The starting design was a 94-residue minibinder that lay with its first two helices against a glycosyltransferase family 2 protein from Enterobacteriaceae. The structures and binding effects described here all come from computational prediction, and none was measured.

Target sequence: MSETSLVSVYITTRNRPDMLDRALASLTKQTFRNFEVLICNDNSEAKYLSYYTNVIEKYNNSFNGLVYIVNENTMGACYSRNILIHQAKGEFVTGLDDDDYFFRKDLNFLFHLVS

Starting design: SMLRKYLLNRMLDILQDAYAEIKKTGDEELIEKAKDLFHRIFVAFKKFVHGKISYEELKRRVDEAFEKYDEPEFRPHRKPIEDFMKEAHRRMNQ

Structure prediction before any mutation:
């Protein structure tokens, strides 16, 4: 199983495991499946740790690939995005830096263009 | 490879921006036409960036796509797309 996904979807997150859950749930509903997911947790506060663990385990087998990285220090969304883009194996890269980013990009249209 | 990836993702952004403007019309028939128009453009651009068709063939296919969907709402997006095609061509020849 050495297939590289066509699209890499990156998600940066900090202190908002519920928003990560919402983003991942939305991605599971896509009929286009040729994508991997890369997540960077930018040193969320300790009280969120179990929530993030639960979310990641919930979706562990839902995608072609799932990468979860936790920063040991708060580095910001730009730094976190660059980490994920560096690891992205897809020909096309798109992402979710905050709540509004997902609503500004039409994923169905993007998947239509690349398919 | 880094250049190809950059060019493809930049064109994707340009087409997504154009599509977002057309979605604001709320006109479902126009939105469906835009989806096909931009898909035809992206497929041609991807082939060009991968060296499968010439720049002249890319231009011909993009002209054809805009002729098929000759809508006033699409015309403002033609120039940004064509300008980037020219920039991509220049970059690939360096």
């Amino acid at each position: 199983m050495s297939e590289t996904s066509l699209v890499s979807v990156y998600i940066t997150t900090r202190n908002r495991p519920d928003m990560l859950d919402r983003a991942l749930a939305s991605l599971t509903k896509q009929t286009f499946r040729n994508f991997e997911v890369l997540i960077c947790n930018d040193n969320s506060e300790a009280k969120y740790l179990s929530y993030y663990t639960n979310v990641i385990e919930k979706y562990n087998n839902s995608f072609n690939g799932l990468v979860y990285i936790v920063n040991e220090n708060t580095m910001g969304a730009c730094y976190s995005r660059n980490i994920l883009i560096h690891q992205a194996k897809g020909e096309f890269v798109t992402g979710l830096d905050d709540d509004d980013y997902f609503f500004r990009k039409d994923l169905n249209f993007l998947f239509h263009l690349v398919s | 490879s880094m250049l190809r990836k950059y060019l493809l993702n930049r064109m994707l952004d340009i087409l997504q921006d154009a599509y977002a403007e057309i979605k604001k019309t709320g006109d479902e028939e126009l939105i469906e036409k835009a989806k096909d128009l931009f898909h035809r453009i992206f497929v041609a651009f991807k082939k060009f960036v991968h060296g499968k068709i010439s720049y002249e063939e890319l231009k011909r296919r993009v002209d054809e796509a805009f002729e098929k969907y000759d809508e006033p709402e699409f015309r403002p997006h033609r120039k940004p797309i064509e300008d980037f095609m020219k920039e991509a061509h220049r970059r690939m020849n360096q």

The site combined a target helix, bearing D106, F109, L110, H112, L113 and V114, with a strand bearing F92 and V93. From the binder's first helix, K5 and N9 hydrogen-bonded to the target backbone in and just before the strand, L8, L12, L15, Q16 and Y19 lay along a mostly hydrophobic surface, and K23 formed a salt bridge with target D106. The second helix contributed K35, F38, H39, F42 and K46. Each variant made one substitution in the best design so far and was compared with it.

Y19L replaced a tyrosine in the binder's first helix that rested against target D106 and F109. Following this substitution, predicted binding was reduced, and the starting design was kept. The variant could not be placed on the target with confidence, so its contacts were unknown. Leucine may have lacked the reach or the flat ring needed to cover F109.

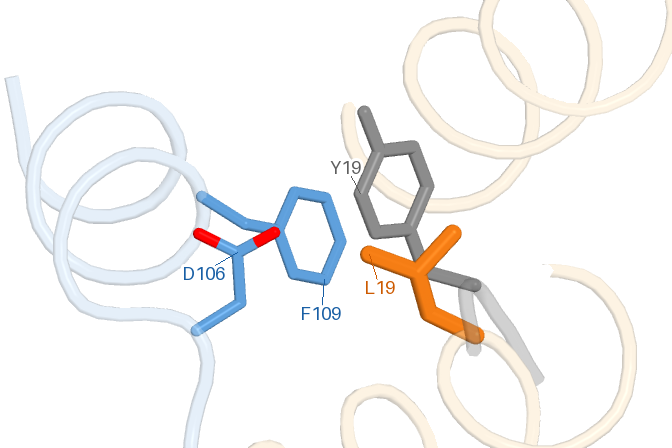
Y19L beside target D106 and F109, with the old side chain in gray, the new one in orange and target residues in blue. The close-ups each come from a single predicted structure, whose polar contacts are dashed; a bond that most other predictions lack is treated as absent in the text.

K46Y changed a second-helix lysine that touched target F92. With tyrosine introduced, the predicted verdict was no real change, and the lysine stayed. The tyrosine also touched F92 and found no other partner, so its ring apparently just stood in for the lysine's hydrocarbon stem.

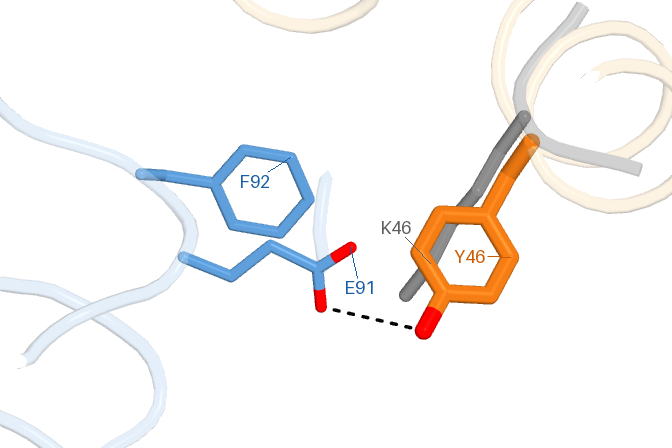
K46Y with target E91 and F92.

L12I altered a first-helix leucine nestled among target F92, L110, L113 and V114. The change seemed to do little to modelled binding and was not adopted. Isoleucine kept F92, L110 and L113 but missed V114, and binder K35 lost contact with target F109. The hydrophobic patch appeared to tolerate a differently branched side chain of the same size.

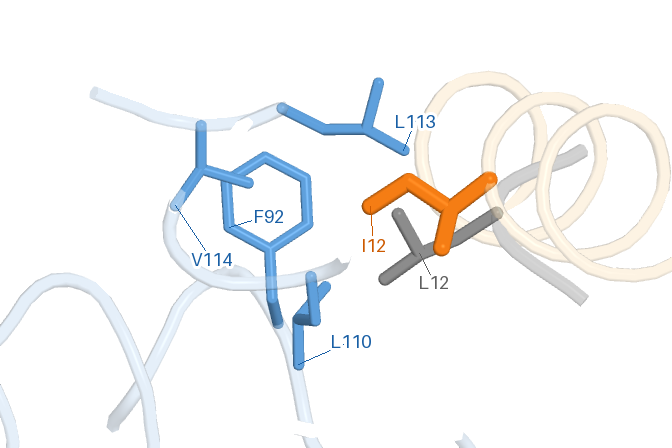
L12I among target F92, L110, L113 and V114.

Q16M replaced a first-helix glutamine lying against target F109 and L110. This variant was predicted to stabilize binding and became the best design so far. Methionine held both contacts and also reached target D106. A flexible, nonpolar side chain probably suited these greasy neighbors better than an amide, which gives up hydrogen bonds to water when buried.

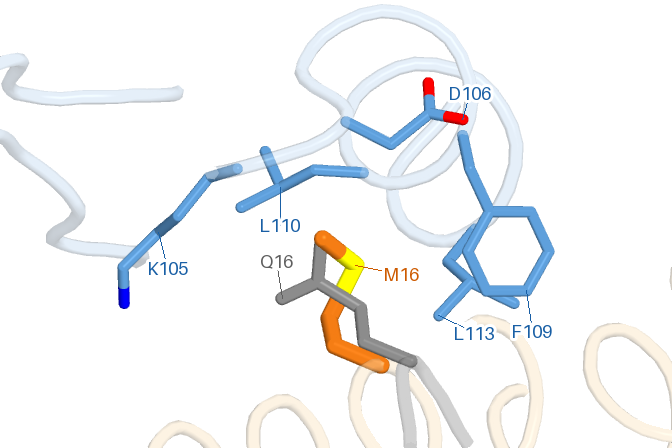
Q16M with target K105, D106, F109, L110 and L113.

F42M, made on top of Q16M, changed a second-helix phenylalanine that contacted target F92, L113 and V114. Here predicted binding got much better, and the substitution was carried forward. Methionine kept F92 and L113 but lost V114. Elsewhere, binder M16 now reached target L113, and binder K46 hydrogen-bonded to the backbone of target E3. The contacts of M42 alone did not explain so large a gain, but exchanging a rigid ring for a slimmer, flexible chain may have let both helices settle more favorably.

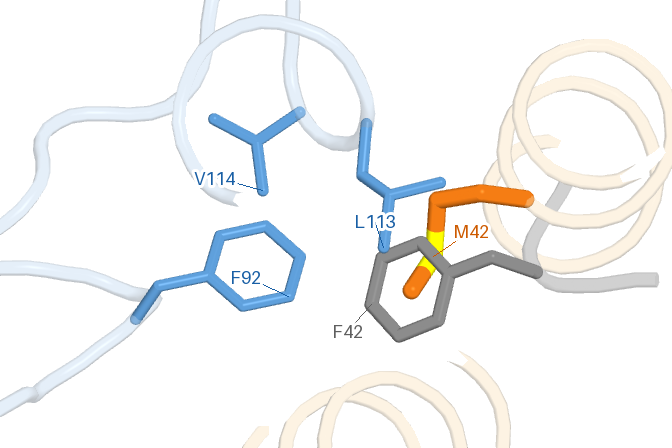
F42M with target F92, L113 and V114.

D36T changed a second-helix aspartate that only grazed target H112. The modelled interface was plausibly as stable as before, and the aspartate was retained. Threonine had just as little contact with H112, suggesting that the position lay too far out for the loss of its charge to matter.

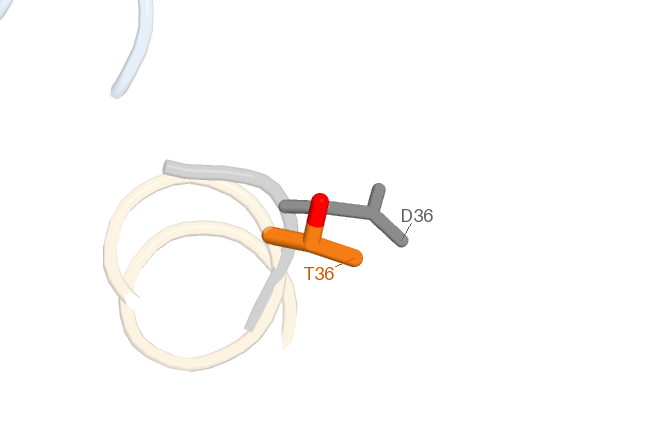
D36T, with no target residue near enough to be drawn.

K46R returned to binder K46, which by then hydrogen-bonded to target S5 and the backbone of target E3. Following this substitution, predicted binding was enhanced, and the design with M16, M42 and R46 became the best so far. Arginine traded those bonds for a salt bridge with target E91, contact with F92 and a hydrogen bond to the backbone of V114. Its broad, flat end group probably helped by engaging E91 while the side chain also lay against F92.

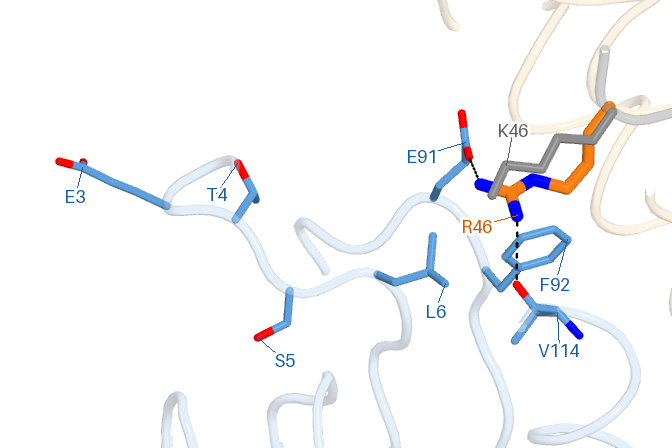
K46R with target E3, T4, S5, L6, E91, F92 and V114.

R46Y removed that arginine, with its links to target E91, F92 and V114. With tyrosine in its place, the prediction was for essentially no change, so arginine stayed. The tyrosine touched target L6, E91 and F92 and hydrogen-bonded to E91, while binder K5 gained contact with E91 too. A salt bridge therefore seemed dispensable if the side chain engaged both E91 and F92 in another way. In the starting design, tyrosine had reached only F92, a sign that the same residue can sit differently once other positions change.

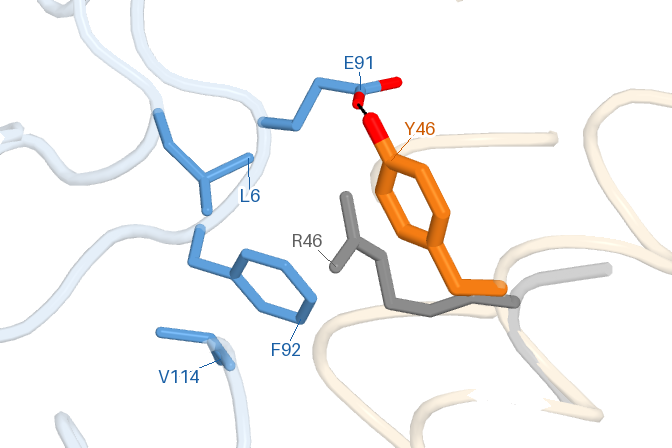
R46Y with target L6, E91, F92 and V114.

M16K replaced the binder methionine that now spanned target D106, F109, L110 and L113. The change seemed to hurt modelled binding and was dropped. Lysine touched only F109 and formed no salt bridge with D106. Binder L12 lost target L113 and binder R46 lost its bond to V114, although binder K35 gained side-chain contact with target H112. A charged tip was probably a poor match for the leucines that methionine had covered.

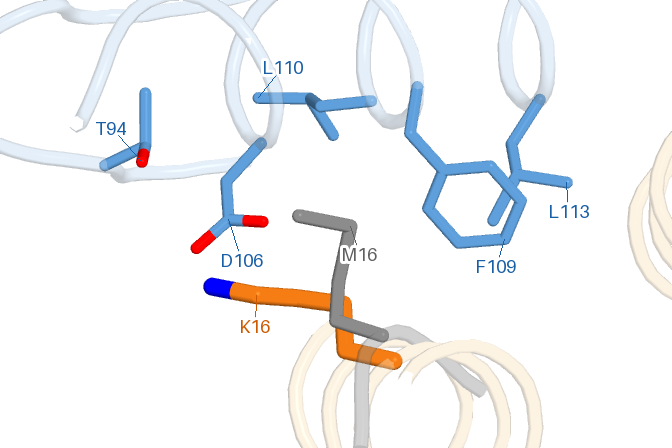
M16K with target T94, D106, F109, L110 and L113.

F38I changed a second-helix phenylalanine that leaned on target F109. The variant was computed to destabilize binding, and phenylalanine was kept. Isoleucine touched both F109 and L113, and binder L12 regained target V114. However, binder L15 lost L113, binder M16 lost D106, and the backbone hydrogen bond between binder K35 and target H112 disappeared. The shorter, branched side chain may have disturbed a seating of the helices that the aromatic ring had supported.

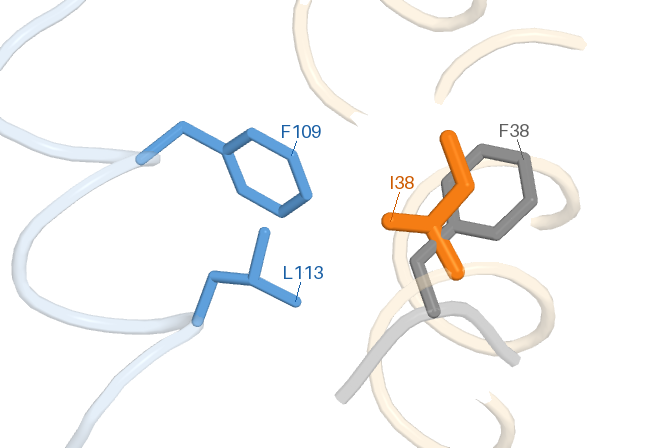
F38I with target F109 and L113.

H39N replaced a second-helix histidine that lay against target H112 and L113 and hydrogen-bonded to the backbone of S115. In this case predicted binding got worse, and the histidine stayed. Asparagine still touched H112 and hydrogen-bonded to the backbone of H112 and L113, but it gave up the nonpolar contact with L113 and the bond to S115. Binder M16 also lost target D106. The new hydrogen bonds apparently did not make up for the smaller side chain's reduced coverage.

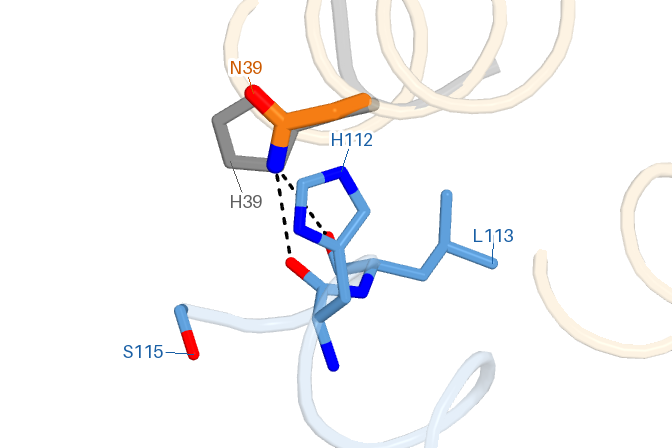
H39N with target H112, L113 and S115.

H39K put lysine in place of the same histidine, the partner of target H112, L113 and S115. The predicted interface was plausibly about as stable as before, so the substitution was not taken up. Lysine lay against H112 and L113 and hydrogen-bonded to the backbone of H112 and to both the backbone and side chain of S115. Binder M16 again lost D106, so that loss was unlikely to explain the asparagine result. What histidine and lysine shared was enough length to cover L113 and bring a polar group to S115.

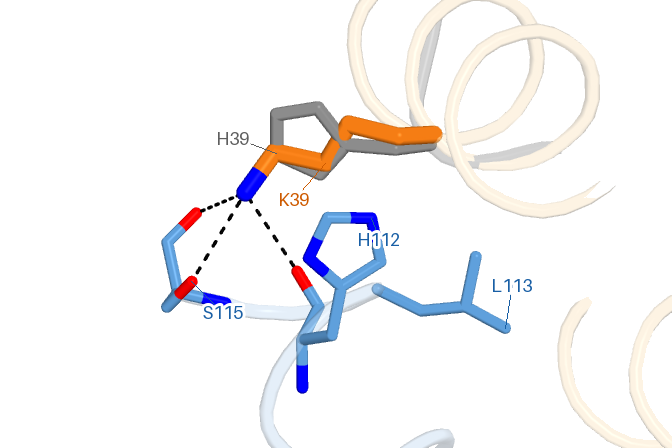
H39K with target H112, L113 and S115.

M16H exchanged the binder methionine contacting target D106, F109, L110 and L113 for histidine. Following the exchange, predicted binding was reduced, and methionine was retained. Histidine kept only F109 and L110, the same partners as the original glutamine. Together with the lysine result, this suggested that the position favored a side chain both nonpolar and pliable enough to spread along the target helix.

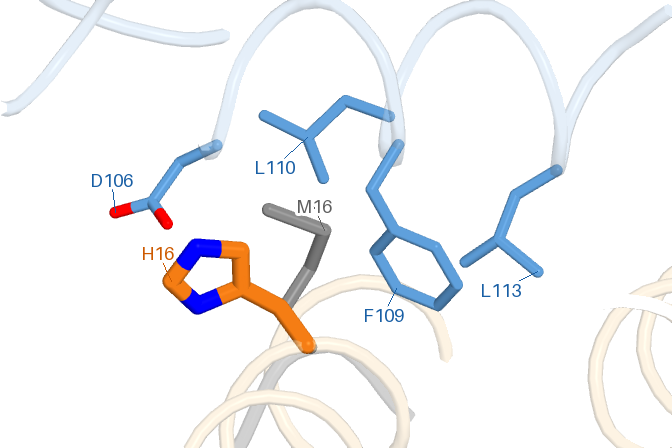
M16H with target D106, F109, L110 and L113.

L12M changed the binder leucine that at this stage touched target F92, L110 and L113. With methionine introduced, the computed verdict was little or no change, and leucine stayed. Methionine kept F92 and L110 but not L113. As with isoleucine, hydrophobic bulk seemed to matter more here than exact shape.

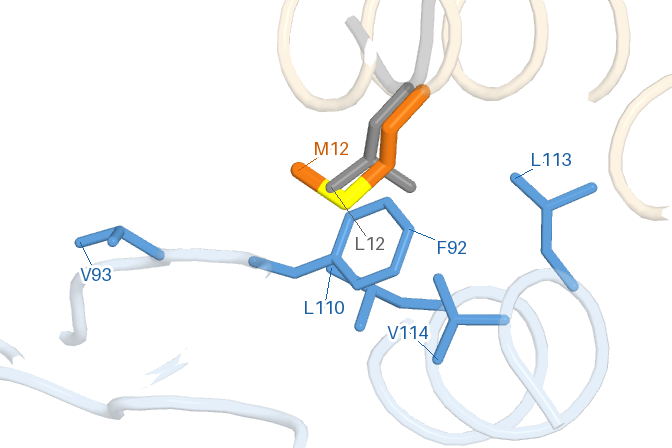
L12M with target F92, V93, L110, L113 and V114.

F38Y added a hydroxyl to the binder ring that rested on target F109. The change seemed to make no real difference to predicted binding and was not adopted. Tyrosine kept the F109 contact, and its hydroxyl found no target partner. Set beside the isoleucine result, this pointed to the aromatic ring as the useful feature.

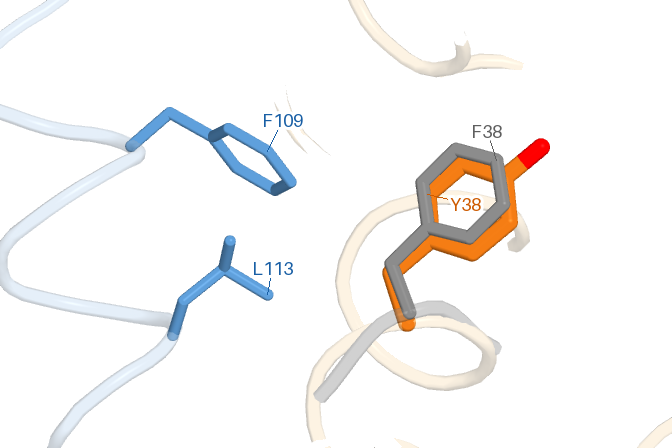
F38Y with target F109 and L113.

R4H replaced a first-helix arginine that had no persistent contact with the target. The variant was predicted to be neutral for binding, and arginine was kept. Histidine made no lasting contact either, as expected for a position outside the interface.

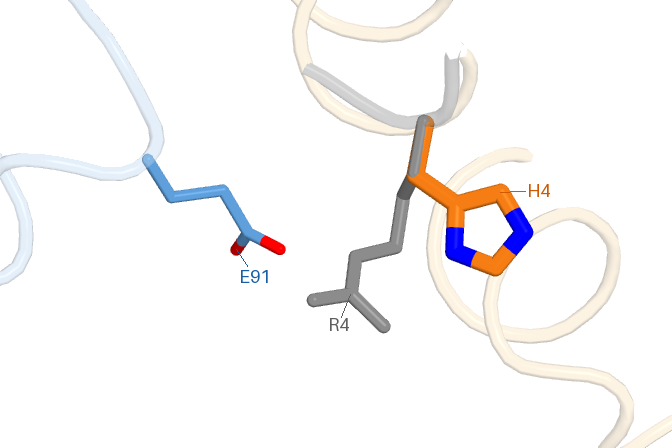
R4H with target E91.

The best design overall carried Q16M, F42M and K46R. It was predicted to bind much better than the starting design, and its interface was modelled with confidence.

Final design: SMLRKYLLNRMLDILMDAYAEIKKTGDEELIEKAKDLFHRIMVAFRKFVHGKISYEELKRRVDEAFEKYDEPEFRPHRKPIEDFMKEAHRRMNQ

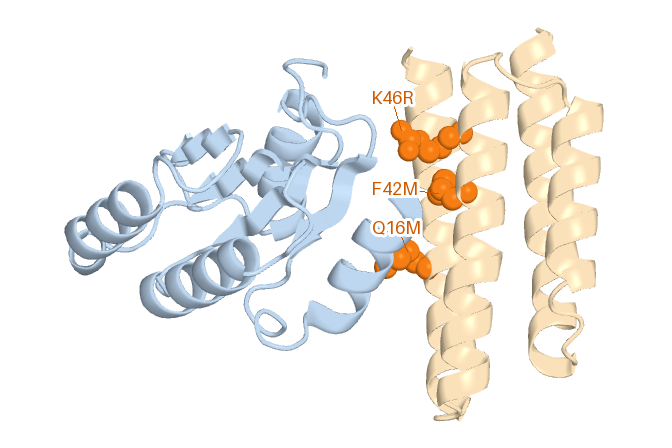
The whole final complex, with the target in pale blue, the binder in pale orange and the side chains that differ from the start as orange spheres.

The predictions favored a binder that covered target F92, F109, L110 and L113 with nonpolar side chains. Methionine was preferred at binder position 16 and, with the largest predicted gain, at 42, while leucine, isoleucine and methionine served about equally at 12. Target F109 was best met by aromatic rings: tyrosine at 19, and phenylalanine or tyrosine at 38. At the rim, the models favored histidine or lysine at 39 to reach target L113 and S115, and arginine or tyrosine at 46 to engage target E91 and F92.

The final model also held backbone hydrogen bonds to the target from binder K5 and N9, a salt bridge from binder K23 to target D106 and a hydrogen bond from binder H50 to target E91, although these positions were never varied. The substitutions tried at binder positions 4 and 36 made little difference. The predictions argued against polar or charged residues at 16, leucine or isoleucine in place of the rings at 19 and 38 respectively, and a side chain as short as asparagine at 39.